Researcher: The target is an HD domain-containing protein: MPDLVAIFRAGFVRRWHMNPDLAHTCDRIDGHSARVARILIALHPNPSFVLIREALTHDDGESVVGDVKAPTKDADREFAIRLAEIEANAARDIWDDLIAPEYLAEYDRVWLKFADRLDAYMWAAHHAPHVLYGDGWPECRAWLIKSTAELMHDLPHQAEQVCDAIERMGWRG

The starting design is a 64-residue minibinder: SDIIDELFDFQEELAEGDDEIEEYFEELYEELEEESGGDISFEEFIEFFFRFLKAYFKVKIRRQ

Folding the sequences together gives this model.
Amino acid sequence: MPDLVAIFRAGFVRRWHMNPDLAHTCDRIDGHSARVARILIALHPNPSFVLIREALTHDDGESVVGDVKAPTKDADREFAIRLAEIEANAARDIWDDLIAPEYLAEYDRVWLKFADRLDAYMWAAHHAPHVLYGDGWPECRAWLIKSTAELMHDLPHQAEQVCDAIERMGWRG
Amino acid sequence: SDIIDELFDFQEELAEGDDEIEEYFEELYEELEEESGGDISFEEFIEFFFRFLKAYFKVKIRRQ
């Protein structure tokens, strides 16, 4: 059985707590996850329930384990693998067998990653737009532009919406 | 730099066999080279590609 109390509590965990530029913005896992799901509903050509469920739950293991910085994980591959296992176990403790990220098709996994990063970019653009000029954010923007081109070259209306959002949300290029 | 290479390859796919798109890309890239003095930064290239991509999708919508 899923742990309803753990589900409720996971949503209140703050994002960005190790990021001095964004920690004060008070982003939460439940708000982030909902925004990711909303992006997918708006842009994905045929979003499945499995995709939307994954969007809503994808960070719940991190709510228990915490956010370990990428350089720390890059420095020790064995540690990174063990951390991923602990995160997956934590998510199963919360959701039991109701989550199954391995069932996502690759197309949907790429869409989920796109929506997740687009949410992070739009959050930073909205709450702390000066952050976008440094500290890895130009690379994030470049990745989003590339991914838009790759995912949506046959979805021009969706691509135009993403481009419009990137432009209106504080890009000054 | 890997992103820049991938964007060039992707641009070639988008423009291949399409004279209107190829001409638009060439015009924008020439403007970029003039504005940068021939030493194009990462940020300048990304802004250029963003402008190209917006134009590309507007053309695709117009042709529907």

Where do they meet?

Modeller: All structures and binding effects here come from computation, not measurement. Binder helices 1 and 3 cover a mostly helical target surface, where I145, A149 and C163 form a nonpolar patch bordered by R141, K146, E160 and E167.

Researcher: Binder L53, in helix 3, rests on target I145 and A149. Evaluate L53V: better binder, worse binder, or equivalent?

Modeller: A far better binder, as predicted. Valine keeps I145 and releases A149, while binder F10 and F49 gain target K146. A compact, beta-branched side chain may let its neighbours settle better. This mutant becomes the parent sequence.

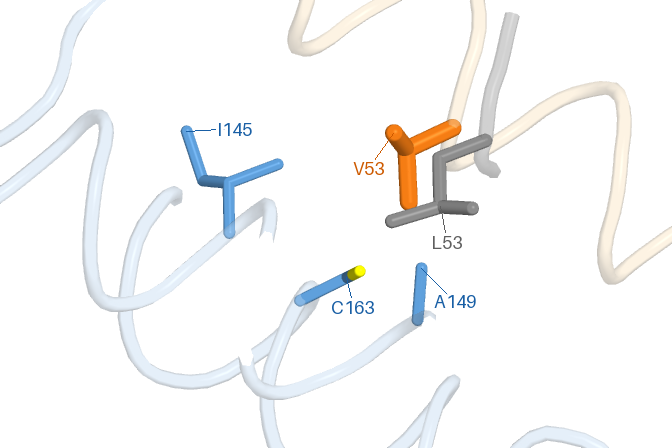
L53V near target I145, A149 and C163, with the old side chain gray, the new one orange and target residues blue. Throughout, dashed lines are the polar contacts of just the one model drawn; the description keeps to bonds found in a majority of the models.

Researcher: Binder F49 lies against target I145 and K146. So if I introduce F49Y, does binding go down?

Modeller: Yes, predicted binding drops sharply. Tyrosine retains only I145, and binder E6 loses its salt bridge to K146. The added hydroxyl probably suits this packed spot poorly.

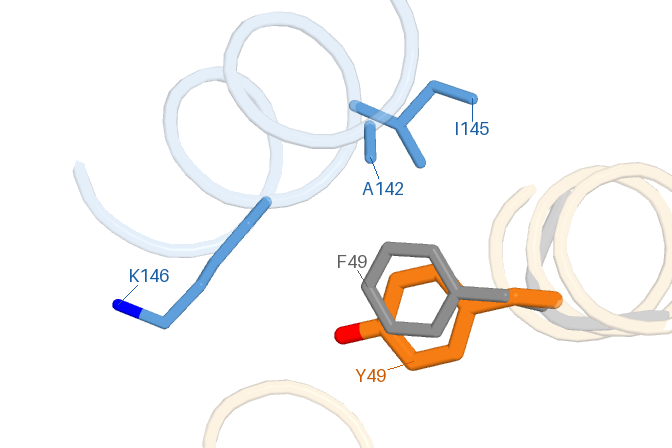
F49Y beside target A142, I145 and K146.

Researcher: Binder R51 has no stable partner, and V53 touches target I145. Good or bad for binding: R51T/V53Y?

Modeller: Very bad, in the prediction. T51 stays free and Y53 adds target A149, but binder F49 loses target I145 and K146. The ring may crowd it away, though the edits are not separated.

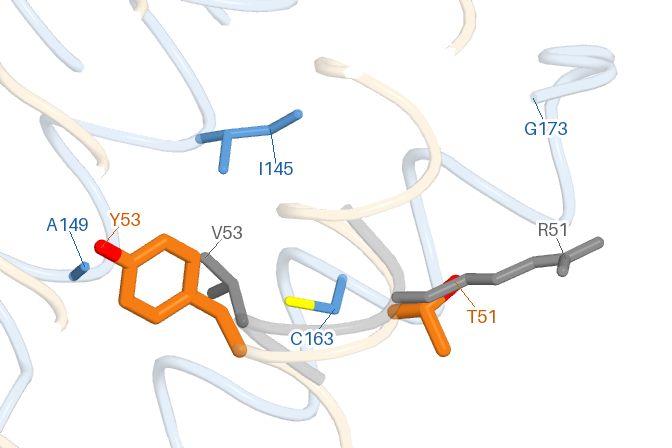
R51T/V53Y with target I145, A149, C163 and G173.

Researcher: In the parent sequence, E47 only grazes target R172. Is E47D expected to be affinity-enhancing or affinity-reducing?

Modeller: Expected to be neither. The shorter aspartate makes no lasting contact, and there was apparently little to lose. E47 stays.

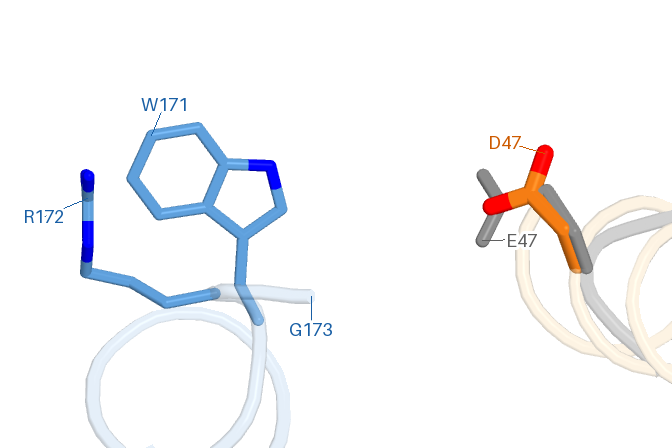
E47D near target W171, R172 and G173.

Researcher: Back to binder F49, on target I145 and K146. Is F49E a better binder, worse, or equivalent?

Modeller: Predicted to be far worse. Glutamate touches I145 but fails to pair with K146, and binder E6 again loses its salt bridge. As with tyrosine, polarity seems unwelcome here.

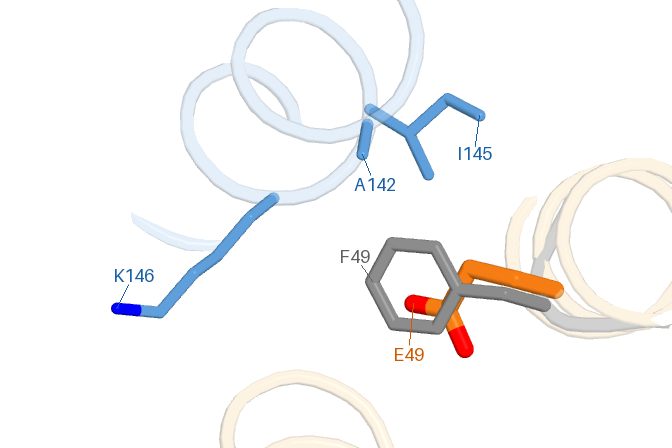
F49E beside target A142, I145 and K146.

Researcher: Binder Y56 hydrogen-bonds to H153 in a target loop. If I introduce Y56T, does binding go down?

Modeller: Yes, modelled binding falls steeply. Threonine has no steady contact, presumably being too short to reach H153. Binder E6 also loses its bridge to target K146.

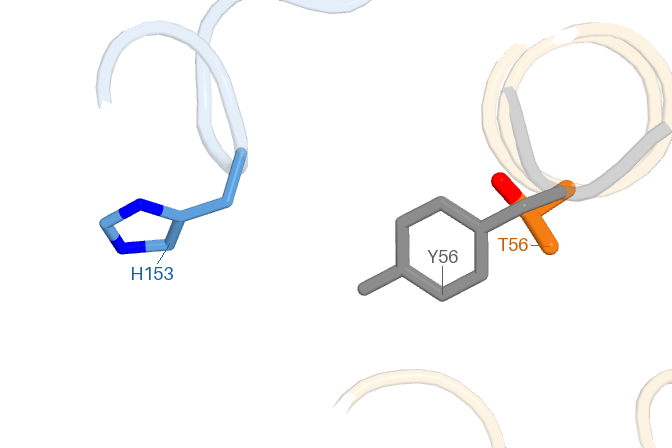
Y56T with target H153.

Researcher: Binder F42 covers target P138 and E139, and V53 meets target I145. Good or bad for binding: F42I/V53L?

Modeller: Computed to be very bad. I42 just brushes E139 and L53 regains target A149, while binder F49 loses target K146 and Y56 its hydrogen bond. Undoing the earlier valine gain probably explains much of this, though F42I may contribute.

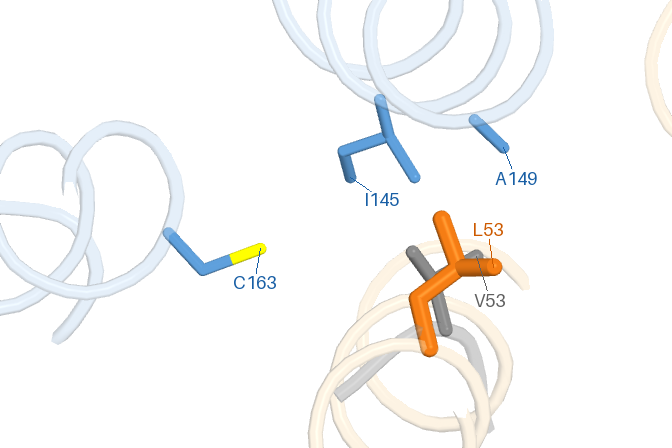
V53L among target I145, A149 and C163.

Researcher: Binder F42 sits on target P138 and E139, and F50 on target I145, C163, I166 and E167. Is F42L/F50L expected to enhance or reduce affinity?

Modeller: Expected to enhance it. L42 only skims P138, L50 keeps all but I166, and binder I46 gains target R141. Smaller side chains may seat helix 3 better, but neither edit can be credited alone. Both join V53 in the parent sequence.

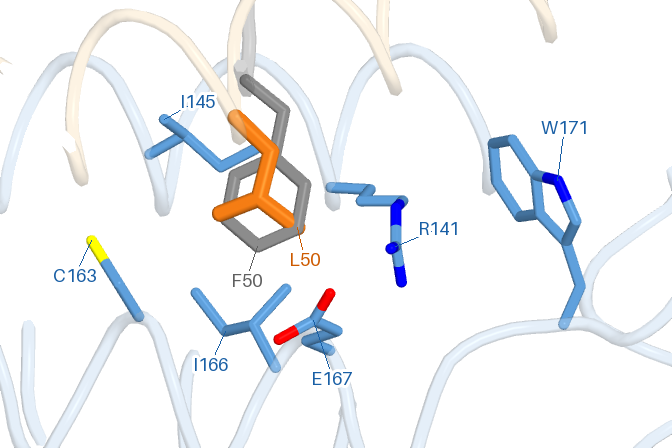
F50L with target I145, C163, I166 and E167.

Researcher: Binder E43 touches target W171, and I61, late in helix 3, lies on target P156, H157 and E160. Evaluate E43W/I61G: better, worse, or equivalent?

Modeller: A far worse binder, by prediction. W43 spreads over target L132, Y133, P138 and R141, but G61 hardly reaches P156 and H157, and binder K60 and Q64 lose hydrogen bonds. Glycine likely loosens this end by removing packing and destabilizing the helix, although tryptophan's share is unknown.

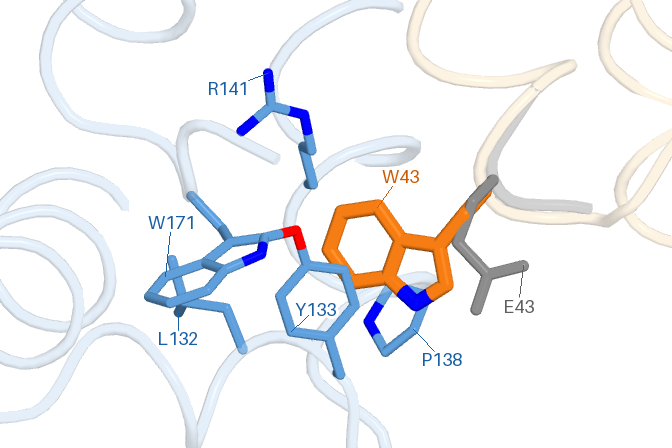
E43W near target L132, Y133, P138, R141 and W171.

Researcher: Binder F10, in helix 1, covers target K146, A149 and E150. So with F10Q, does binding go down?

Modeller: Yes, it is predicted to drop. Glutamine keeps only K146, which binder E6 and F49 let go. A new salt bridge from binder K60 to target D154 apparently cannot replace the ring's broad packing.

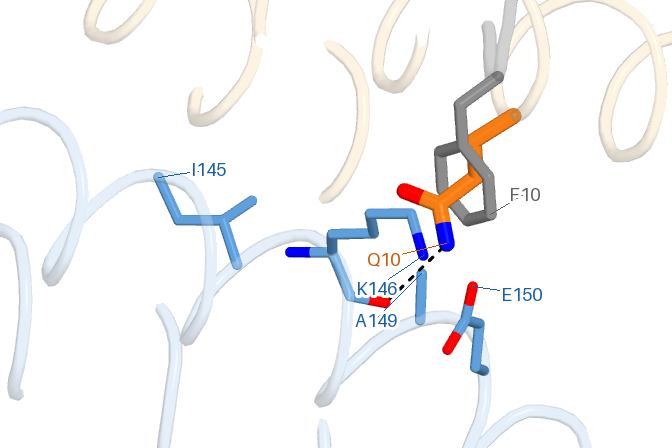
F10Q beside target K146, A149 and E150.

Researcher: Binder K58 scarcely reaches target E160. Good or bad for binding: K58R?

Modeller: Neither good nor bad, as modelled. Arginine forms a salt bridge with E160, while binder E47 loses the bridge it now makes to target R141. These may cancel, and K58 stays.

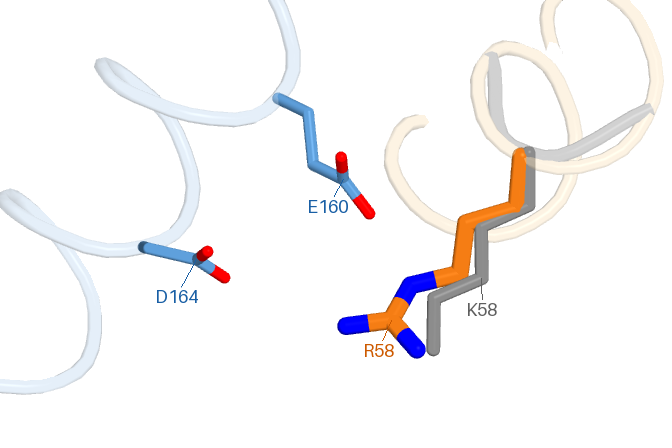
K58R with target E160 and D164.

Researcher: Binder V53 touches target I145, while K54 rests on target C163 and pairs with D164 and E167. Should V53F/K54L enhance or reduce affinity?

Modeller: It is expected to reduce it greatly. F53 adds target A149 as binder F49 loses I145. L54 touches C163 and D164 but cannot form salt bridges. Crowding and lost charge pairing are both plausible causes.

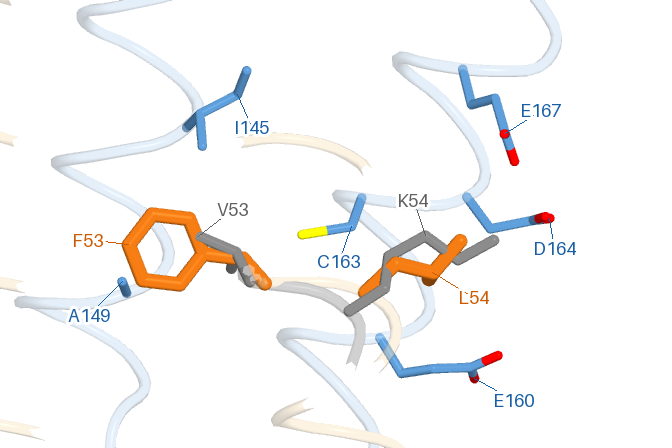
V53F/K54L with target I145, A149, C163, D164 and E167.

Researcher: Binder L7, in helix 1, leans on target A142. Evaluate L7I: better, worse, or equivalent?

Modeller: Equivalent in predicted binding. Isoleucine only grazes A142, suggesting that close packing there is dispensable. The parent sequence keeps L7.

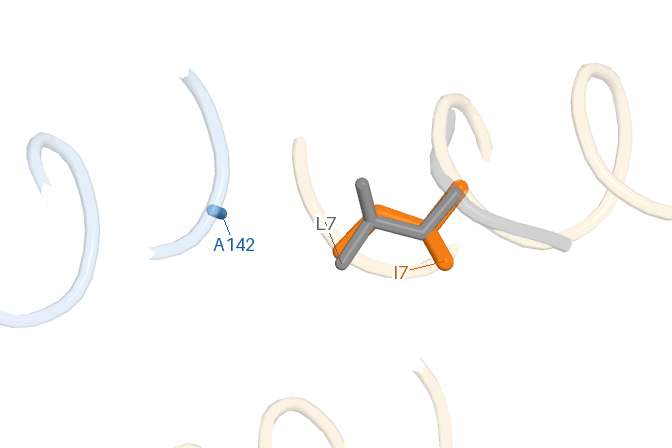
L7I beside target A142.

Researcher: With binder L7 on target A142 and I61 on target P156, H157 and E160, does L7V/I61K make binding go down?

Modeller: Yes, computed binding drops. V7 barely meets A142. K61 keeps the old partners and forms a salt bridge with E160, but binder Q64 loses its hydrogen bond to H157, and E47 its bridge to target R141. Those losses may outweigh the gain, and either edit could be responsible.

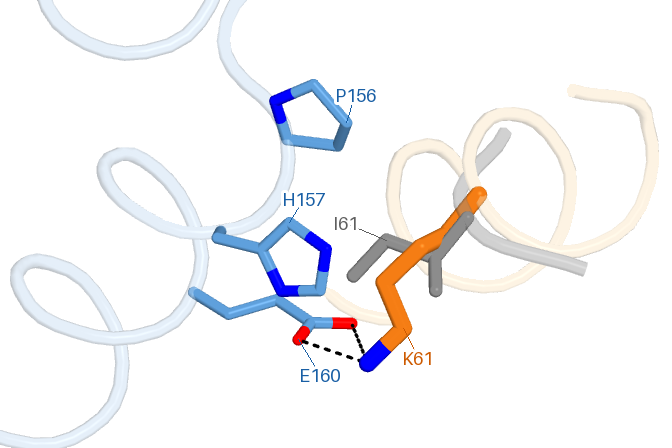
I61K against target P156, H157 and E160.

Researcher: Binder E16 sits in a loop, without a steady target contact. Good or bad for binding: E16K?

Modeller: Neither, by prediction. Lysine also finds no partner, so the charge reversal is probably too distant to matter. It is not carried forward.

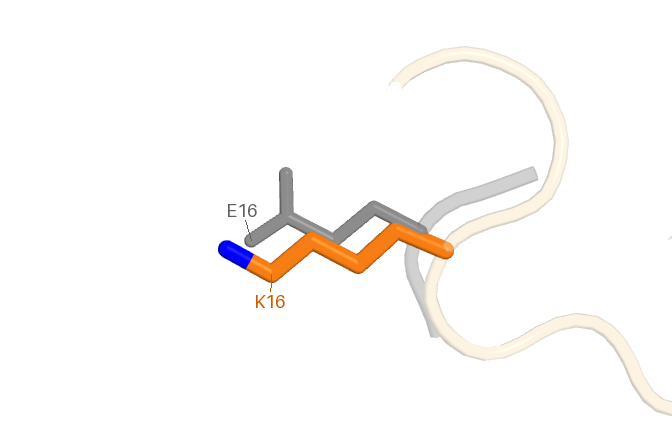
E16K, with no target residue close enough to draw.

Researcher: Again binder L7, on target A142: is L7K expected to be affinity-enhancing or affinity-reducing?

Modeller: Expected to be reducing. Lysine keeps A142 and adds target K146, so lost contacts do not explain it. Placing a positive charge beside another lysine may be the cost.

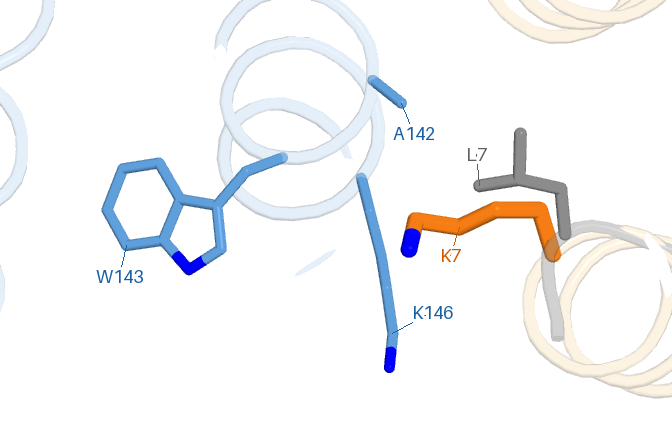
L7K near target A142, W143 and K146.

Researcher: Binder F10 covers target K146, A149 and E150, and E47 pairs with target R141. Is F10N/E47W better, worse, or equivalent?

Modeller: A worse binder, as computed. W47 lies against target R141, E167, G170 and W171, but N10 keeps only K146, which binder E6 and F49 again release. The resemblance to F10Q points to the missing phenyl ring, without clearing E47W.

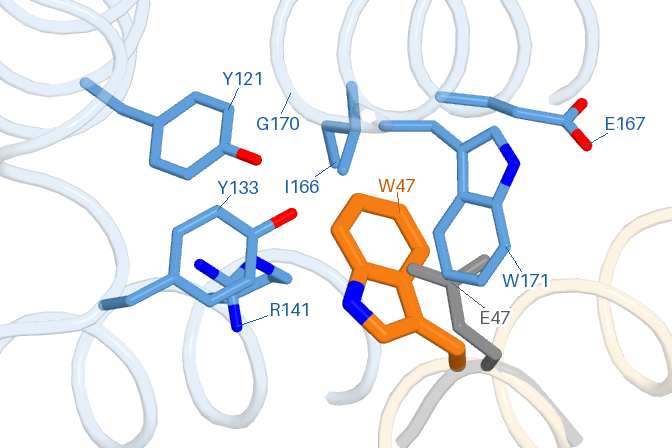
E47W with target R141, E167, G170 and W171.

Researcher: Binder L14 brushes target A149, and L50 sits on target I145, C163 and E167. If I introduce L14F/L50S, does binding go down?

Modeller: Yes, predicted binding drops a long way. F14 engages target A149 and H153, but S50 holds only I145. Small, polar serine probably leaves the nonpolar patch poorly covered, though its effect is not isolated.

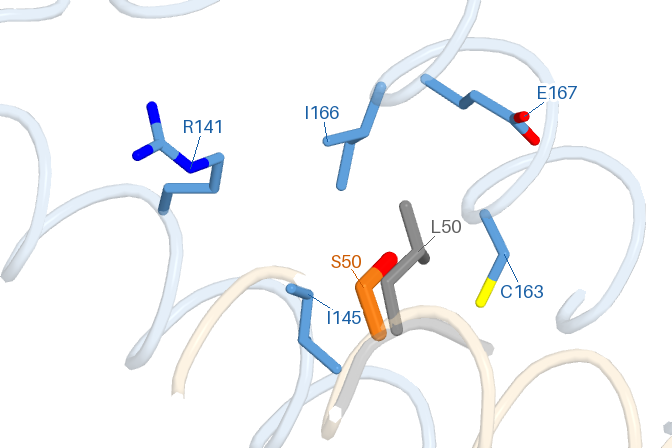
L50S near target I145, C163 and E167.

Researcher: Binder L50 has those same partners, and V53 touches target I145. Good or bad for binding: L50F/V53I?

Modeller: Predicted to be neither. F50 adds target I166 and W171, and I53 adds target A149, while binder I46 and E47 lose target R141. The changes may balance, and isoleucine shares valine's beta branch. The parent sequence stands.

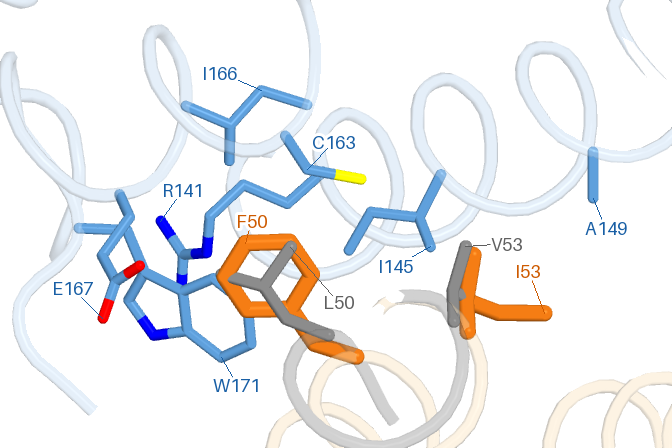
L50F/V53I with target R141, I145, A149, I166 and W171.

Researcher: Which design is best overall?

Modeller: F42L/F50L/L53V, predicted to bind far better than the start, with a confidently modelled interface: SDIIDELFDFQEELAEGDDEIEEYFEELYEELEEESGGDISLEEFIEFFLRFVKAYFKVKIRRQ

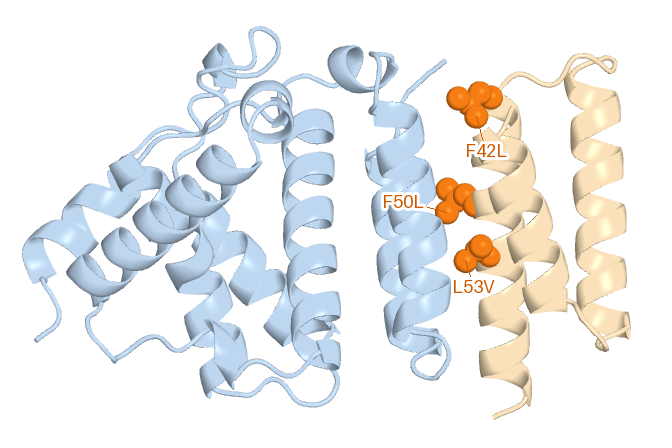
The final complex, with the target pale blue, the binder pale orange and binder L42, L50 and V53 as orange spheres.

Researcher: What does this target want from a binder?

Modeller: The predictions favor a closely fitted nonpolar centre on target I145: phenylalanine at binder position 49, a hydrophobic residue such as leucine at 50, and compact valine at 53. Binder F10 supplies a ring over target K146, A149 and E150, and I61 covers target P156. Binder F57 also packs broadly, though no mutant tests it.

Around that centre, they favor binder Y56 reaching target H153, binder K54 pairing with target D164 and E167, and binder E6 pairing with target K146.

On the binder, they argue against polar replacements at 10 and 49, lysine at 7 and a short side chain at 56. From paired edits, and so less certainly, they also disfavor aromatics at 53, serine at 50 and glycine at 61. Extra contacts at the rim do not appear to make up for disturbing these positions.